# Mutations in a minibinder against the Arp2/3 complex 34 kDa subunit

The binder covered a mostly helical surface of the Arp2/3 complex 34 kDa subunit from the PX clade, where aromatic side chains lay between charged ones.

Target sequence: MAAPFDRAFDALREGRGGSVPPAAIPWRKNEVVYVVPQADRVTVIFAIDFTESDERAIAKSFLMEFVDAQRVANNSPPCTFTPDAPLELKSMPMPPSHTPVGFLSFVIFPQHVDRGRQEKTITLLTGFRNYLHYHLKATKTYMHMRMRKRVVGLLQVLNRAVPEEEAKAKKTAKGRTFNRG

Starting binder, 92 residues: GFRRYVVGLRDGVPPGLLSEDDTAAFANLIRLVEEDERGLSDLDPEELDREIFAAIPAVMGSLFRILNAMPDSPAYSADDIRAFLEDRPEHV

Structure prediction before any mutation:
Amino acid sequence: MAAPFDRAFDALREGRGGSVPPAAIPWRKNEVVYVVPQADRVTVIFAIDFTESDERAIAKSFLMEFVDAQRVANNSPPCTFTPDAPLELKSMPMPPSHTPVGFLSFVIFPQHVDRGRQEKTITLLTGFRNYLHYHLKATKTYMHMRMRKRVVGLLQVLNRAVPEEEAKAKKTAKGRTFNRG
Amino acid sequence: GFRRYVVGLRDGVPPGLLSEDDTAAFANLIRLVEEDERGLSDLDPEELDREIFAAIPAVMGSLFRILNAMPDSPAYSADDIRAFLEDRPEHV
Repeated sequence: MAAPFDRAFDALREGRGGSVPPAAIPWRKNEVVYVVPQADRVTVIFAIDFTESDERAIAKSFLMEFVDAQRVANNSPPCTFTPDAPLELKSMPMPPSHTPVGFLSFVIFPQHVDRGRQEKTITLLTGFRNYLHYHLKATKTYMHMRMRKRVVGLLQVLNRAVPEEEAKAKKTAKGRTFNRG
Repeated sequence: GFRRYVVGLRDGVPPGLLSEDDTAAFANLIRLVEEDERGLSDLDPEELDREIFAAIPAVMGSLFRILNAMPDSPAYSADDIRAFLEDRPEHV
């Protein structure tokens, strides 16, 4: 996983920016990471995908929070999120997903990879997606639990209004309670 | 449950790294989830959904800020999240 990053970042650090060809790295199911080297920078672009509509909505919200957090972080690579493919990808193969959630772009300058910083930069790039994944799944699980509770509550109200009253009205002569409608 | 998960995330942050805004975001989400779990909310279900949907991203912004500040810190591990997910059915 790290080798394409190392090749591009080594060239950037050594003043050979742009000498390494761009790479498209399969990452997760239906996702690709693009490494686009240039003379003075490397642009790393994540094509982010989630299949289900609730996951996609949560992901957009979380990605906006990530971009905001990155903007205020000291010494972190600049980061942007766009719904459409950035211009740097014009000549690159499209991601497997026809409808990615969007594209998260990092711009890596020499100060992010010199003086021993390269491994921390790669750790950030590879780690944030796992962080996003797990918190998104926890949020989705909680939201589904809420929806389930609302459905159960509605059914209890409907059952209380009809079956219980009918069963109660029908238990006359025997003097016993039946809760079958 | 989810309240315990969110509390665990807050408590895992090293002292002094939570701003006043971060602390308020955690407190707000924890309160909303607790009221939801105990049936104590005055909000109708749609209003409560909106409040929680706004509160969750605010906490995530705090967590992402902490991750960016210390990207190689073990302050938050995937293990706590994985444990929560493993205790739930995939589709529930």

Binder helix 3 supplied most contacts, running from target R146 and R150 across F62, F66 and Y131 to K120. The consequences of each mutation were inferred from predicted structures, so neither structures nor outcomes were measured. Each trial was compared with the working design, the best so far. Mutated residues belong to the binder and their contact partners to the target.

## 1. V33->Y and F64->W

V33 in helix 2 touched target Y142, while F64 in helix 3 sat among F62, E65, F66 and Y131. The predicted effect was strongly negative. The variant could not be placed reliably on the target, perhaps because one or both larger side chains crowded the interface.

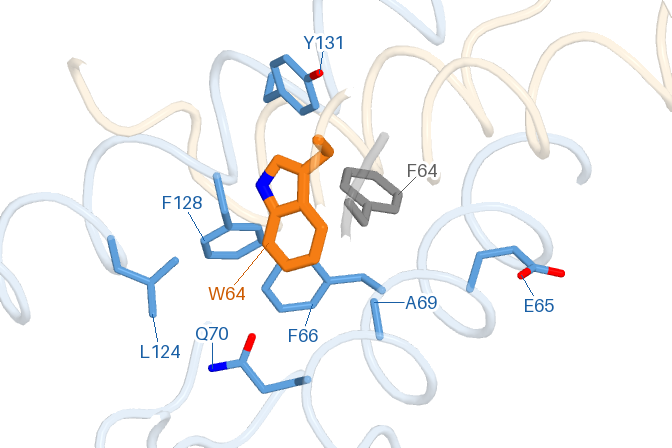
F64->W overlaid on the earlier pose, with the old side chain gray, the new one orange, and target residues including F66 and Y131 blue. These views use one predicted model apiece and draw its polar contacts as dashes; some don't hold up in repeat predictions, and the text doesn't count them.

## 2. F2->I and F64->Y

F2 in helix 1 rested on target Y142, and F64 occupied the aromatic patch. This pair had a large negative predicted effect, leaving no dependable pose. Burying a hydroxyl at position 64 or losing the ring at position 2 could each have been responsible.

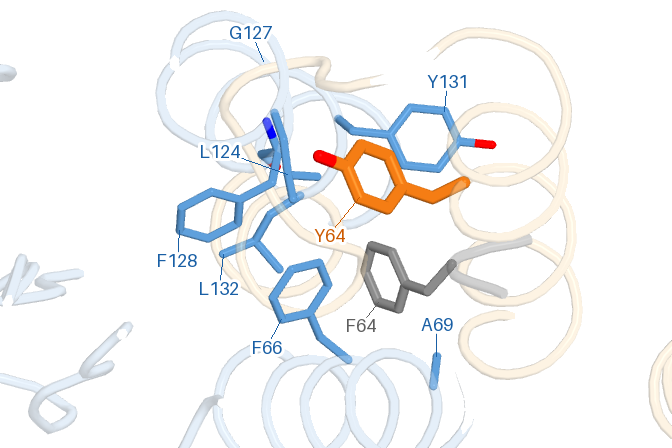
F64->Y overlaid on the earlier pose, near target F66, F128 and Y131.

## 3. P57->T and Y76->F

P57 in helix 3 contacted target E65, and the loop residue Y76 lay against Y131. The predicted effect was strongly positive, and both mutations entered the working design. T57 still met E65, F76 had no consistent partner, and binder F53 moved from target M143 to I58 and S61, while binder D49 picked up M143. Replacing proline may have regularized the helix by restoring a backbone amide hydrogen, although neither mutation was tested alone.

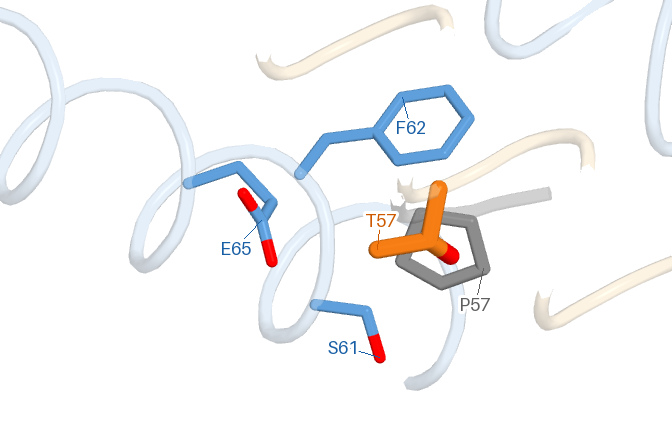
P57->T beside target S61, F62 and E65.

## 4. F2->W and R65->M

F2 touched target A138 and Y142, and R65 in helix 3 touched A69. Changing both was strongly negative in the prediction. With no reliable pose, the cause was uncertain: tryptophan may have been too bulky, or methionine a poor substitute for charged arginine.

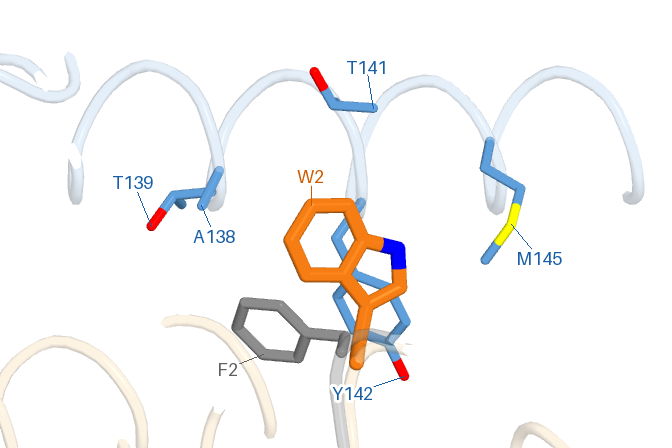
F2->W near target A138, T141 and Y142.

## 5. F76->Y and F84->L

Neither F76 in the loop nor F84 in helix 4 contacted the target consistently. The predicted effect was neutral, and the working design stood. The restored Y76 only grazed target T123, and L84 found no steady partner. This hinted that T57 mattered more in trial 3, unless L84 masked a cost of the reversal.

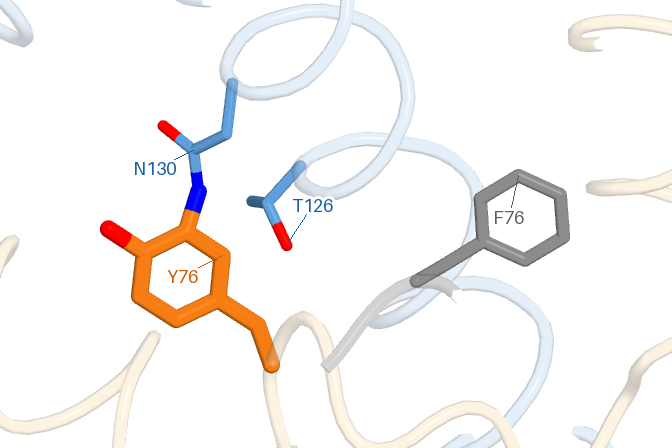
F76->Y near target T126 and N130, with the old binder overlaid on the new pose.

## 6. P45->S and I56->L

In helix 3, P45 lay against target R150, and I56 against F62 and T139. The pair was set aside after a negative predicted effect. S45 added a hydrogen bond to R150, while L56 kept T139 but lost F62. Contacts elsewhere were both gained and lost, offering no clear explanation.

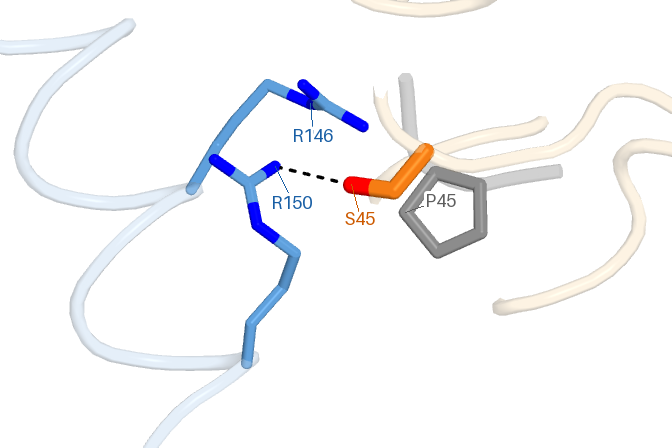
P45->S beside target R146 and R150.

## 7. L63->I and N68->E

Further along helix 3, L63 touched target Y131, while N68 hydrogen-bonded to Q70 and, through backbone, to S76. The predicted effect was strongly negative. In a shifted pose, I63 retained Y131, and E68 bonded to S76 and K120 but no longer to Q70. Losing the amide donor, or placing a beta-branched residue in the helix, may have disturbed the fit.

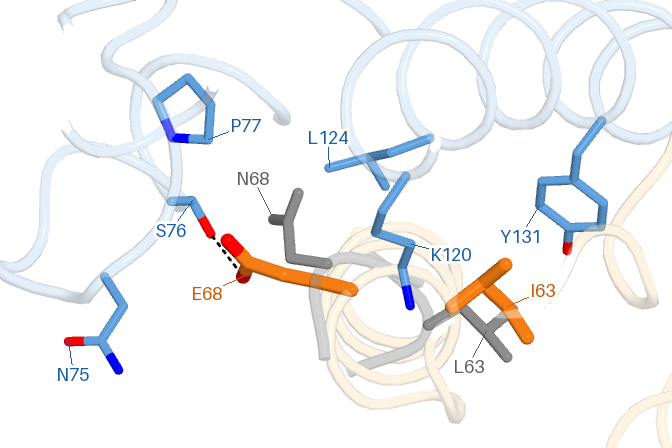
N68->E and L63->I near target S76, K120 and Y131, with the old binder overlaid on the new pose.

## 8. Y5->F and D49->T

Y5 in helix 1 hydrogen-bonded to target H135, and D49 in helix 3 formed salt bridges with R146 and R150. A large negative effect was predicted. The binder shifted, F5 touched A138 without the hydrogen bond, and T49 merely brushed M143 and R150. Removing the charge that paired with the arginines was a plausible cause, though it was not isolated.

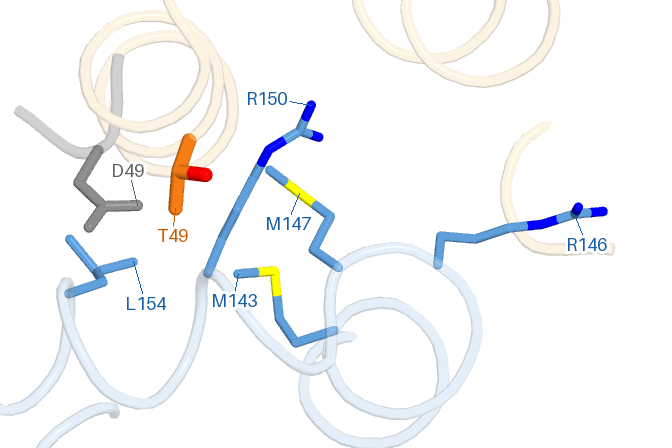
D49->T near target M143, R146 and R150.

## 9. F2->R and Y5->V

Both helix 1 rings touched target A138, with F2 also on Y142 and Y5 bonded to H135. Their replacement had a strongly negative predicted effect, and no trustworthy pose emerged. Helix 1 may have lost needed packing, or R2 may have been repelled by target R146.

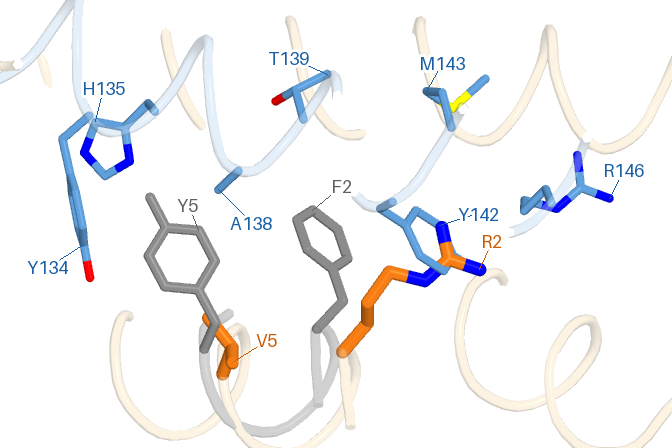
Y5->V and F2->R overlaid on the earlier pose, near target H135, Y142 and R146.

## 10. F2->E and L48->I

F2 lay on target A138 and Y142, and L48 in helix 3 on R146. Again the predicted effect was strongly negative, with the binder's placement unresolved. Every substitution of F2 had ended this way, suggesting a close fit for phenylalanine, although each came with a second mutation.

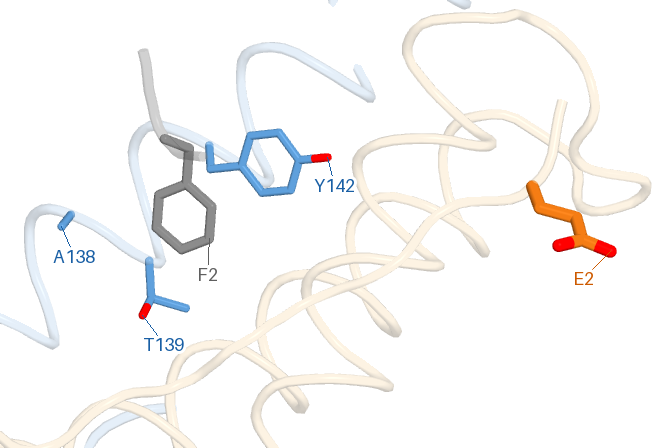
F2->E overlaid on the earlier pose, near target A138, T139 and Y142.

## 11. P71->Y and D79->E

P71, near the end of helix 3, touched target K120, whereas D79 in helix 4 had no regular partner. The predicted effect was positive, and both mutations were carried forward. The pose shifted, and Y71 nestled among target N75, S76, P77, R117, K120 and T121, with a hydrogen bond to T121 and backbone hydrogen bonds to R117 and K120. Binder D72 gained a bond to target N75, while E79 made no lasting contact. A large ring with a polar tip plausibly suited this site, but a contribution from E79 could not be excluded.

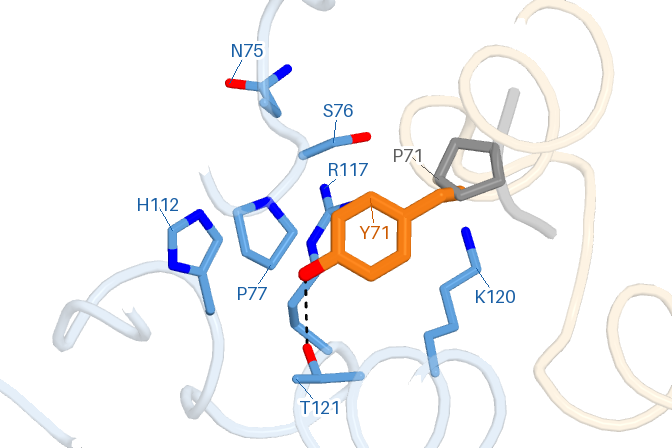
P71->Y among target N75, P77, R117, K120 and T121, with the old binder overlaid on the new pose.

## 12. E46->D and I56->N

In helix 3, E46 lacked a steady contact, and I56 touched target F62 and T139. The predicted effect was neutral, so neither mutation was kept. D46 remained unengaged, and N56 lost F62 but hydrogen-bonded to T139, possibly offsetting the lost packing.

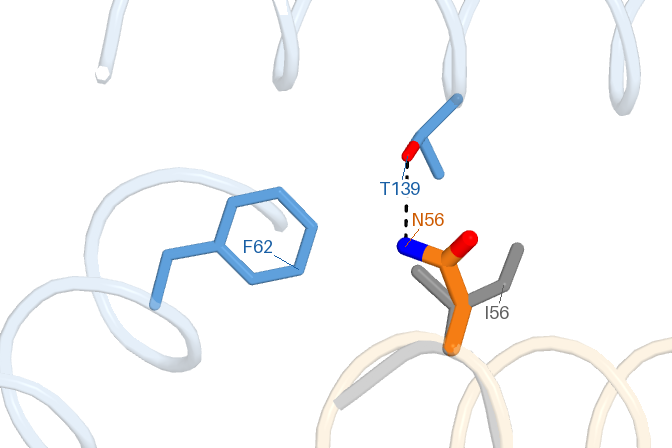
I56->N beside target F62 and T139.

## 13. E46->D and I52->L

E46 had no stable partner, while I52, also in helix 3, lay against target Y142 and R146. The prediction showed essentially no effect, and the working design stayed. D46 again engaged nothing consistently, and L52 kept the same partners, suggesting that either aliphatic shape fitted.

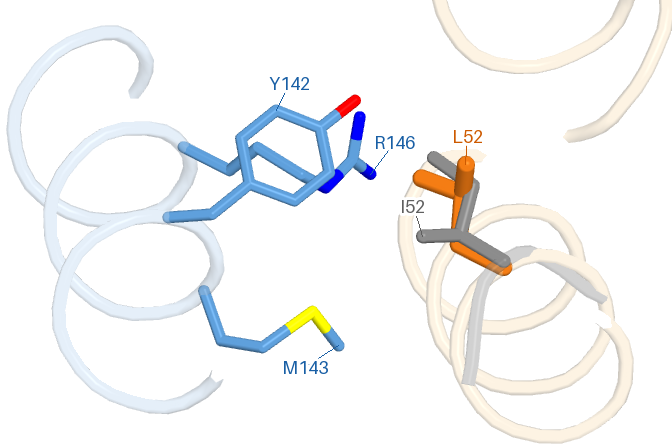
I52->L near target Y142, M143 and R146.

## 14. Y5->N and E90->K

Y5 bonded to target H135 and touched A138, while E90 in the terminal loop skimmed Y134. The predicted effect was negligible, and neither mutation was adopted. N5 made no regular contact, and K90 still skimmed Y134. The H135 bond thus appeared dispensable here, pointing tentatively to the changes at D49 and F2 in trials 8 and 9.

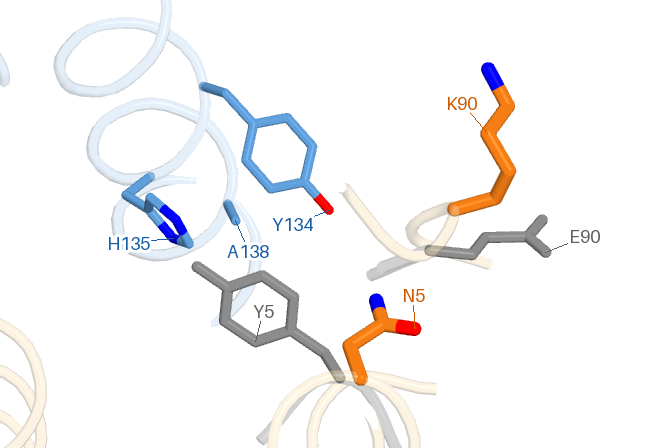
Y5->N and E90->K near target Y134, H135 and A138.

## 15. A78->L and R82->K

In helix 4, A78 touched target E119 and K120, and R82 hydrogen-bonded to T123. A neutral predicted effect left the working design unchanged. L78 additionally reached T123, which K82 touched without bonding. The extra packing may have balanced the loss of that bond and of backbone bonds from binder M70 and Y71 to target K120.

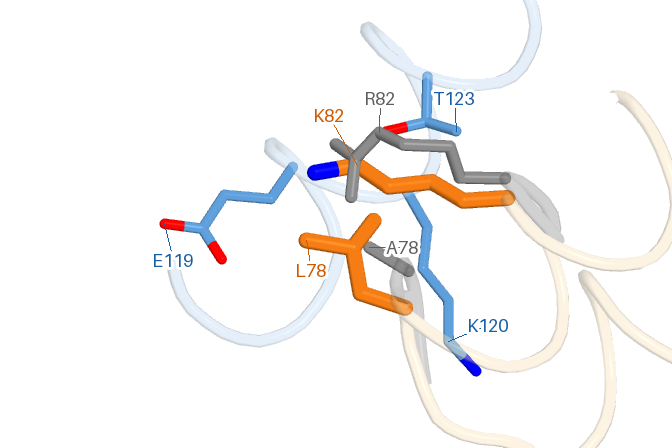
A78->L and R82->K beside target E119, K120 and T123.

## The final design and what the target favored

The best design came from trial 11. It carried P57->T, P71->Y, Y76->F and D79->E, whose combined predicted effect relative to the start was strongly positive.

Final sequence: GFRRYVVGLRDGVPPGLLSEDDTAAFANLIRLVEEDERGLSDLDPEELDREIFAAITAVMGSLFRILNAMYDSPAFSAEDIRAFLEDRPEHV

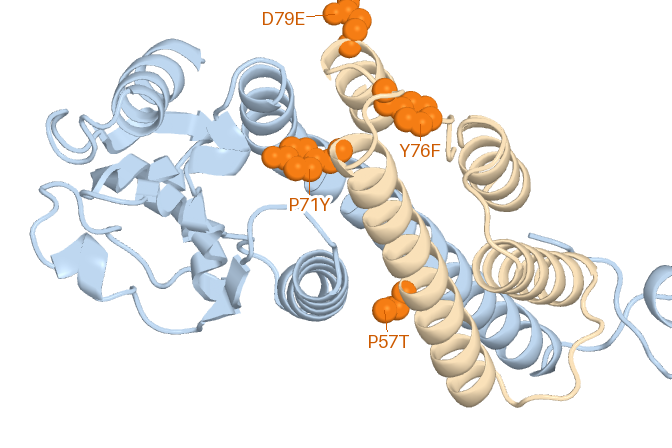
The final complex, with the target pale blue, the binder pale orange, and side chains that differ from the start as orange spheres.

The predictions favored an interface carried by binder helix 3. At one end, acidic D49, supported by D36 from helix 2, faced the target's R146 and R150 patch. In the middle, hydrophobic F53, M60 and F64 covered target I58, F62, F66 and Y131. At the other end, the amide of N68 bonded to target Q70, and the tyrosine at 71 reached T121. Binder F2 added a phenyl ring against target Y142.

The favored design had no proline at binder positions 57 or 71, while positions 5, 46, 52, 78 and 82 each tolerated some change. With the caution that all mutations were paired, the predictions argued against replacing F2, enlarging F64, neutralizing D49 or making position 68 acidic.